# A nanobody against ribosomal protein uL22

Our target is the large ribosomal subunit protein uL22 from a Poribacteria bacterium.

Target sequence: MSARAVAKNAPLSAQKVRLVADLVRNKTVNEAVDLLHYNGNRASHIVGRLLKSAVANAEELDATEAWHEGADLDPDALFVKKIFVDEGVTMKRIRPRARGMAFRVLRRRCHITLEVDDR

Starting nanobody, numbered sequentially like the target: QVQLVESGGGLVQAGGSLRLSCVVSGSTFNVLRMGWYRQAPGKQRELVAAISSSGGTYYVDSVKGRFTISKDNAKKTVYLQMNSLKPEDTADYFCNLLQFQGGLRRVWGQGTQVTVSS

Predicted complex (target, then binder):
């Protein structure tokens, strides 16, 4: 059984997050942490928090004997088995500016799913 | 840095009881669970009991009903109450914690020996 976490309506374009998702897919949790740290952008911070949530969920399953039928969780074997990004609603905002000018600003959103597993 | 110190091991007759203690020093931020492992000579280390941050517990089948894991968060201490001890329980007992602080890692104590004589 894998453990997952979902970030709904993340305030980033799906395209930007997919670049980071590709960096960490199939990496161990600790490799992913290092990669996200070095990459250092907003998408990396969001994926990093999501990774922490997925790991906490895996520990809860392990503590209740649900994780692989009582097998002990191995922190060095836990890896990002799945990470994928769906597009969310794009909001178009108009910001007033001096002299009656207005600029259109897009606020893209996405949904991020991250799963960890040890096999 | 987190350090674990076990105590409470010793020699006890079969049917007797011992209480192991594991004191955590240093930062305990983001500890996901703590547990007790044991290793008998010539055997692989095995998980005996674990307690999660939410208080959920796990026991290996051979100790269910005889051993109880508990924690005291104020004292940063995890306990293993071991009752109805058998010679098969003879092993080095190690405290362990799982922490996600800058990365996912296990921290091990140095161990405490439990010897159960027949």
């Amino acid at each position: 059984m894998s453990a997952r976490a979902v970030a709904k309506n993340a305030p980033l374009s799906a395209q930007k997050v997919r670049l980071v998702a590709d960096l960490v897919r199939n990496k161990t949790v600790n490799e992913a942490v290092d990669l996200l740290h070095y990459n250092g952008n907003r998408a990396s911070h969001i994926v990093g928090r999501l990774l922490k949530s997925a790991v906490a969920n895996a520990e809860e399953l392990d503590a209740t004997e649900a994780w692989h039928e009582g097998a002990d969780l191995d922190p060095d074997a836990l890896f990002v088995k799945k990470i994928f990004v769906d597009e969310g609603v794009t909001m178009k905002r108009i910001r007033p500016r001096a002299r009656g000018m207005a600029f259109r600003v897009l606020r893209r959103r996405c949904h991020i799913t991250l799963e960890v597993d040890d096999r | 840095q987190v350090q674990l110190v076990e105590s409470g091991g010793g020699l006890v007759q079969a049917g007797g009881s011992l209480r192991l203690s594991c004191v955590v020093s240093g930062s305990t931020f983001n500890v996901l669970r703590m547990g007790w492992y044991r290793q008998a000579p010539g055997k692989q280390r095995e998980l005996v009991a674990a307690i999660s941050s939410s208080g959920g517990t796990y026991y290996v089948d051979s100790v269910k009903g005889r051993f109880t894991i508990s924690k005291d968060n104020a004292k940063k201490t995890v306990y293993l109450q071991m009752n109805s001890l058998k010679p098969e329980d003879t092993a080095d007992y190690f405290c362990n914690l799982l922490q996600f602080q800058g990365g996912l890692r296990r921290v091990w104590g140095q161990g405490t020996q439990v010897t159960v004589s027949s």

Every structure here is computed, and every change in binding reflects how a prediction model judges the interface, with nothing measured.

## CDR3 and the charges beside it

We begin by changing the nanobody's arginine 33 to aspartate and phenylalanine 100 to proline. By the model, this mutant is far less likely to bind. Arg33, in CDR1, forms salt bridges with the target's Asp62 and Asp72, while Phe100, in CDR3, rests against its Val29, Val33, Lys52 and Val55. The mutant cannot be placed reliably; plausibly, aspartate is repelled by the acids and proline cannot replace the ring. The starting design remains our template, the best so far.

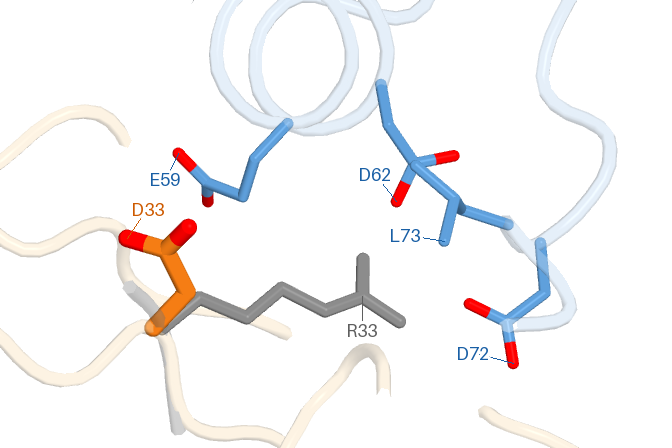
Arginine 33 to aspartate, overlaid on the earlier pose, with the old side chain gray, the new one orange and the target's Glu59, Asp62, Asp72 and Leu73 blue. The close-ups each come from a single predicted structure, whose polar contacts are dashed; only those that persist from model to model count as bonds in the text.

Next, in CDR3, we take glycine 103 to methionine and arginine 106 to tryptophan. Predicted binding becomes much less likely. Gly103 only grazes the target, but Arg106 pairs with its Asp72, hydrogen-bonds to the Leu73 backbone and leans on Pro75. No dependable pose emerges, so crowding by the bulky newcomers is only a guess.

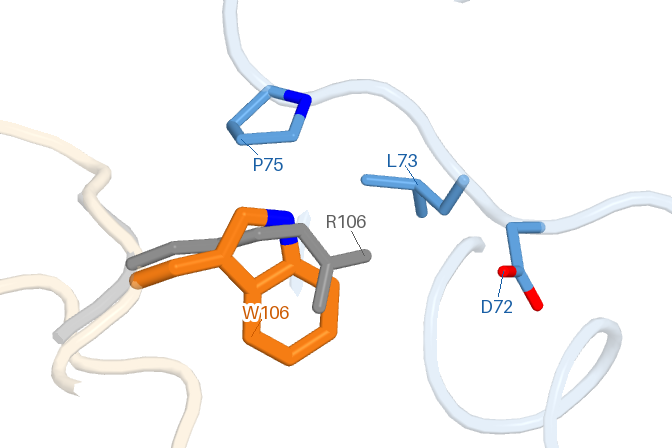
Arginine 106 to tryptophan, with the target's Asp72, Leu73 and Pro75.

With glycine 102 to tyrosine and leucine 104 to isoleucine, the model finds binding less likely. Gly102 hardly meets the target, whereas Leu104 lies against its Val55 and Pro75 and makes a backbone hydrogen bond to its Asn30. The mutant's position is uncertain. Isoleucine branches nearer the backbone and may fit poorly, but the tyrosine could equally be responsible.

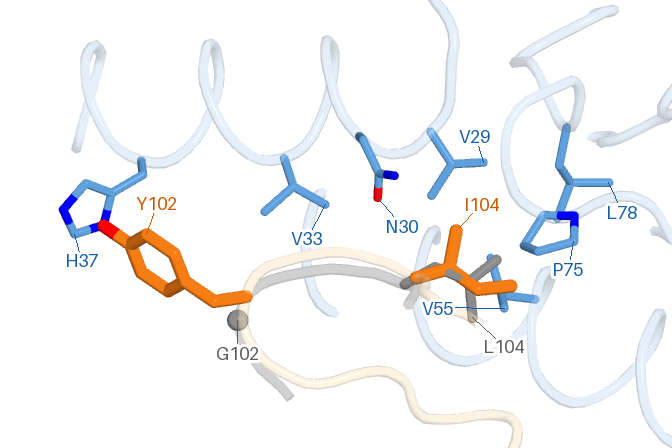
Leucine 104 to isoleucine and glycine 102 to tyrosine, near the target's Asn30, Val33, Val55 and Pro75.

## Around the target's Asp62 and Asp72

Now we change tyrosine 58 to lysine, in CDR2, and arginine 106 to glutamine. This mutant is more likely to bind, says the model. Tyr58 simply lay against the target's Glu65; lysine keeps that contact and adds salt bridges to Asp62 and Asp72. Gln106 retains only the contact with Pro75, and the nanobody's Tyr37 lets go of Asp72. I infer that the acids are better served from position 58, though the mutations aren't tested separately. Both enter the template.

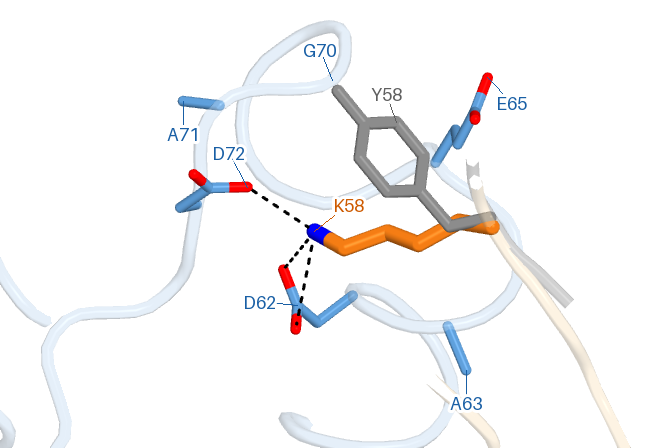
Tyrosine 58 to lysine, with the target's Asp62, Glu65 and Asp72.

Take arginine 33 to tyrosine and phenylalanine 100 to tryptophan, and the modelled likelihood of binding falls steeply. In this template Arg33 pairs with the target's Glu59 and Asp62; tyrosine still touches Glu59 but has no charge to offer. Trp100 keeps the phenylalanine's partners and also reaches the target's Leu51. The lost salt bridges are the more visible cost, although the larger ring may contribute.

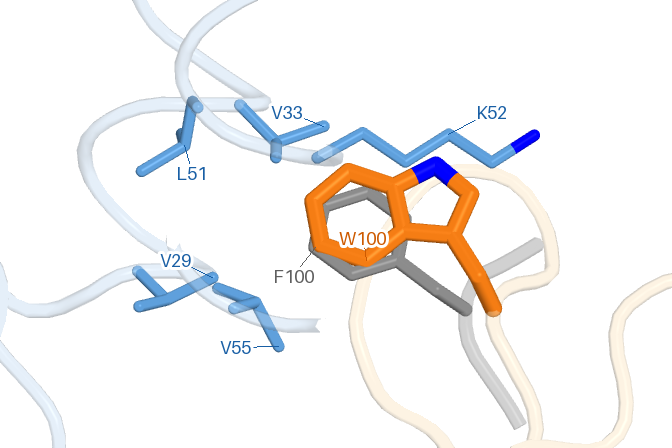
Phenylalanine 100 to tryptophan, among the target's Val29, Val33, Leu51, Lys52 and Val55.

## The rim and the hydrophobic patch

Tyrosine 59 to alanine, with glycine 102 to glutamate, leaves the mutant about as likely to bind in the model. Before and after, position 59 just brushes the target's Glu65, and position 102 its Val33. The nanobody's Arg33 gains a salt bridge to Asp72, to no evident benefit. These look like peripheral positions, and we keep the template.

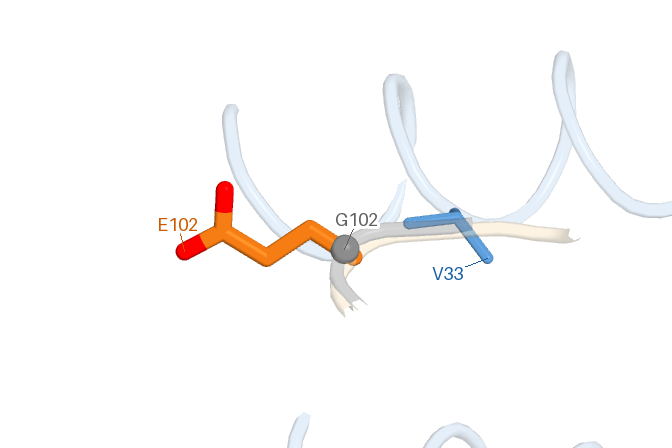
Glycine 102 to glutamate, beside the target's Val33.

Here is tyrosine 59 to proline, with leucine 104 to valine. The model rates it less likely to bind. Pro59 stays at the margin, and Val104 preserves the leucine's contacts while adding the target's Val29, so local contacts don't explain the decline. The nanobody's Lys64 does lose its salt bridge to Glu65, perhaps because proline disturbs the neighbouring backbone.

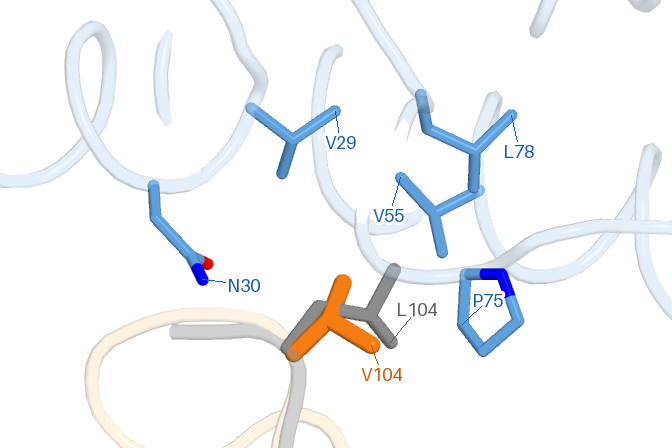
Leucine 104 to valine, with the target's Val29, Asn30, Val55 and Pro75.

Changing serine 52 to histidine and leucine 104 to tryptophan makes binding far less likely, by the model. Yet both residues touch more. Where serine barely reached, His52 hydrogen-bonds to the target's Glu59 and Asp62, and Trp104 extends the leucine's reach to Val29 and Leu78. Meanwhile, the nanobody's Arg33 loses Glu59 and its Leu32 loses Ala56. The larger side chains may be displacing contacts that matter more.

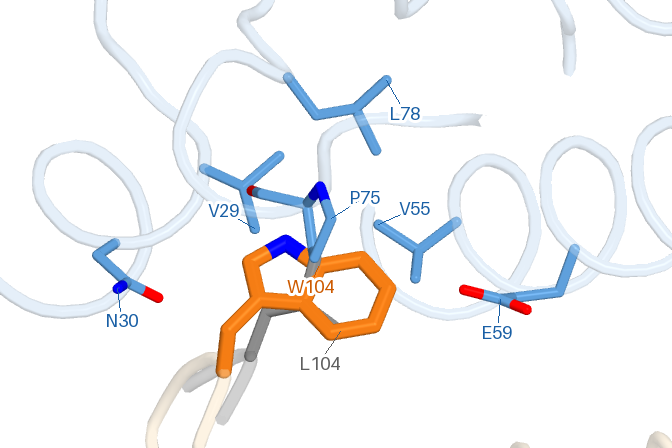
Leucine 104 to tryptophan, with the target's Val29, Val55, Pro75 and Leu78.

We then mutate arginine 33 to glutamate and phenylalanine 100 to arginine. The predicted chance of binding drops sharply, and no trustworthy pose is found. Glutamate would face the target's Glu59 and Asp62, the arginine's former partners. Arg100 would bring a positive charge among valines and beside the target's Lys52. Either mismatch could be enough.

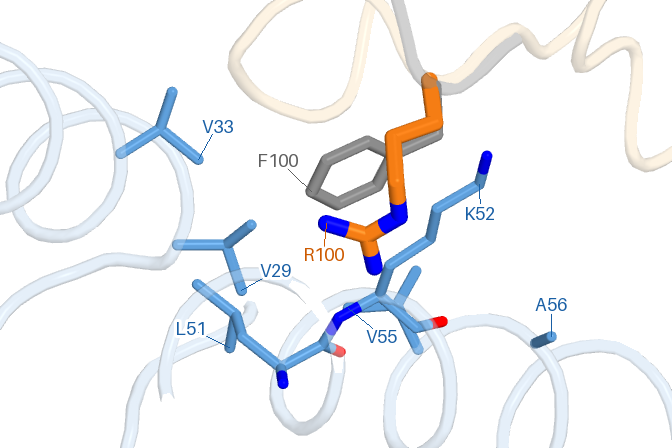
Phenylalanine 100 to arginine, overlaid on the earlier pose, near the target's Val29, Val33, Lys52 and Val55.

Arginine 33 to tyrosine returns, this time with glycine 103 to leucine. Again the model considers the mutant much less likely to bind, and here it cannot settle on a pose. Gly103 had little contact to lose, while Arg33 had its salt bridges. Tyr33 has now fared badly with different partners, which strengthens our suspicion that the charge matters.

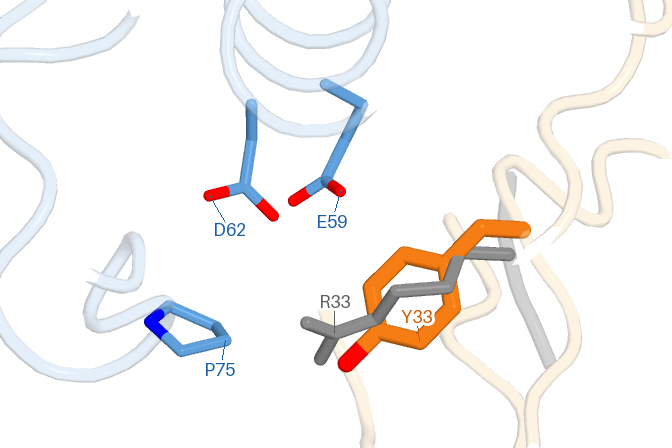
Arginine 33 to tyrosine, with the target's Glu59, Asp62 and Pro75.

For serine 54 to threonine and phenylalanine 100 to leucine, the model's answer is far less likely to bind. Threonine keeps the serine's hydrogen bond to the target's Glu60. Leu100 still touches Lys52 and Val55, but no longer Val29 or Val33. That points toward position 100, where leucine seems too small to span the hydrophobic patch.

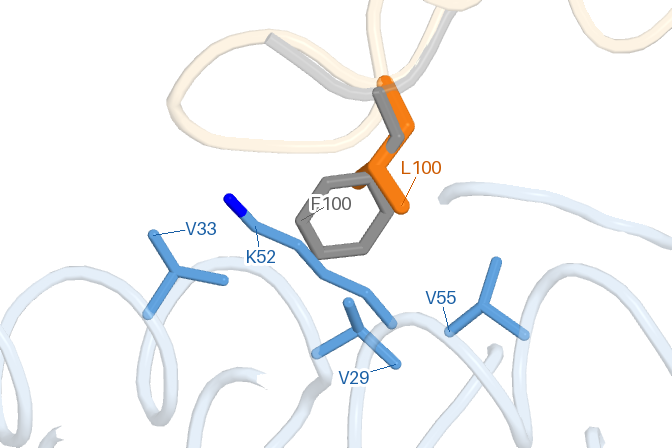
Leucine in place of phenylalanine 100, with the target's Val29, Val33, Lys52 and Val55.

## CDR1, CDR2 and the acidic surface

Suppose we change the nanobody's asparagine 30 to glycine and return lysine 58 to tyrosine. Binding becomes much less likely in the prediction. Glycine gives up the asparagine's contact with the target's Lys52. Tyr58 lies against Ala63 and Glu65, with a backbone hydrogen bond to Ala63, but forfeits the salt bridges to Asp62 and Asp72. This fits a preference for lysine, though the glycine may share the blame.

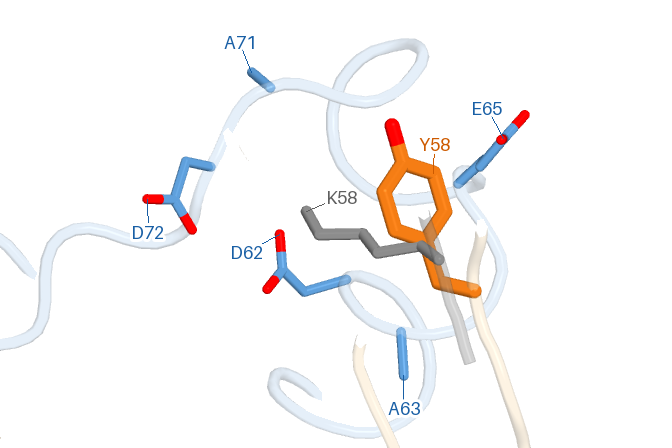
Lysine 58 to tyrosine, with the target's Asp62, Ala63, Glu65 and Asp72.

Arginine 33 to leucine, together with glycine 56 to proline, gives a mutant the model judges far less likely to bind. Leu33 still rests on the target's Glu59, without the salt bridges. Pro56 meets Ala63 and Thr64, where glycine hardly touched, and the nanobody's Gln106 slips off Pro75. Hydrophobic contact at 33 appears to be a poor substitute for charge.

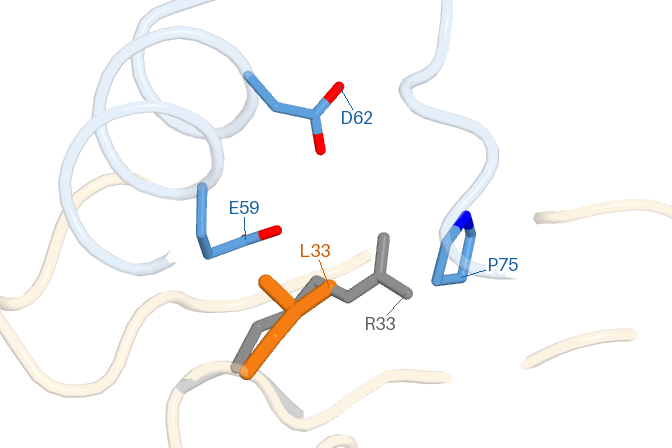
Arginine 33 to leucine, near the target's Glu59, Asp62 and Pro75.

With serine 52 to arginine and glycine 103 to glutamine, the modelled likelihood of binding is essentially unchanged. Both positions start with little contact. Arg52 now pairs with the target's Glu60, and Gln103 touches its Asn30 and hydrogen-bonds to Asp34. However, the nanobody's Arg33 loses its salt bridge to Asp62, and its Leu32 leaves Ala56. Gains and losses may cancel, and the template stays.

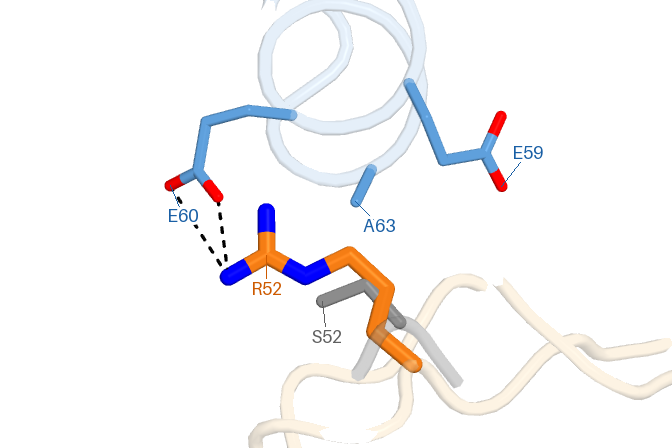
Serine 52 to arginine, with the target's Glu59, Glu60 and Ala63.

Next come serine 54 to leucine and leucine 98 to arginine. By the model, binding is more likely. Leu98, in CDR3, touched only the target's Pro75. Arginine keeps that contact, forms salt bridges with Glu59, Asp62 and Asp72, and hydrogen-bonds to the Leu73 backbone. Leu54 trades a hydrogen bond to Glu60 for packing against it, and at Asp72 the nanobody's Arg33 and Tyr37 return as Lys58 withdraws. A long, positive side chain amid the acids is the likeliest explanation, though it isn't isolated. We carry both mutations forward.

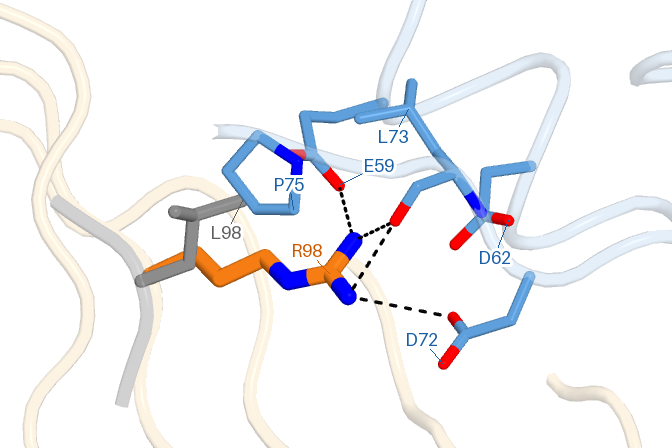
Leucine 98 to arginine, among the target's Glu59, Asp62, Asp72, Leu73 and Pro75.

On that template we change serine 52 to threonine and glycine 56 to arginine. The model finds this mutant more likely to bind. Thr52 keeps the hydrogen bond that serine now makes to the target's Glu60 and adds packing, while Arg56 turns a glancing contact into a salt bridge with the same glutamate. The backbones of the nanobody's Ser53 and Leu54 also bond to Glu60, though its Lys58 and Lys64 release Glu65. CDR2 seems to profit from closing around Glu60, and both mutations stay.

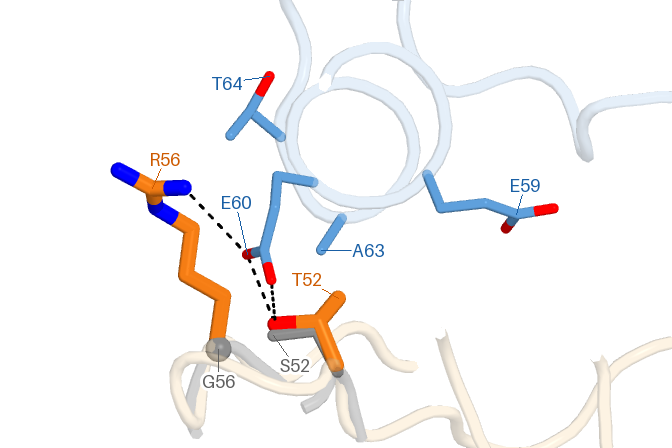
Serine 52 to threonine and glycine 56 to arginine, with the target's Glu59, Glu60, Ala63 and Thr64.

## What this target asks of a binder

That mutant is our best overall. It carries Thr52, Leu54, Arg56, Lys58, Arg98 and Gln106, and the model, confident in its interface, finds it far more likely to bind than the starting nanobody.

Final sequence: QVQLVESGGGLVQAGGSLRLSCVVSGSTFNVLRMGWYRQAPGKQRELVAAITSLGRTKYVDSVKGRFTISKDNAKKTVYLQMNSLKPEDTADYFCNLRQFQGGLRQVWGQGTQVTVSS

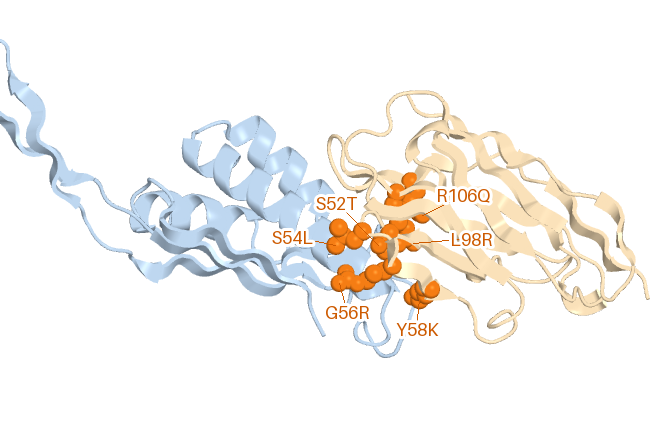
The final complex, with the target pale blue, the nanobody pale orange and side chains that differ from the start as orange spheres.

Since the mutations always come in pairs, our lessons are inferences. The predictions favor positive side chains facing the target's acids: Arg33 and Arg98 at Asp62 and Asp72, Arg98 also at Glu59, Lys58 at Asp62, and Arg56 at Glu60. Around Glu60 they also favor a small hydroxyl-bearing residue at the nanobody's position 52, supported by backbone hydrogen bonds.

On the hydrophobic side, they favor Phe100 across the target's Val29, Val33 and Val55, and Leu104 against Val55 and Pro75. The nanobody's Asn30 is worth keeping beside the target's Lys52, while positions 59 and 102 tolerate some change.

The predictions argue against neutral or acidic residues at 33, against reshaping 100 or 104, and against bulk that adds contacts while displacing established salt bridges.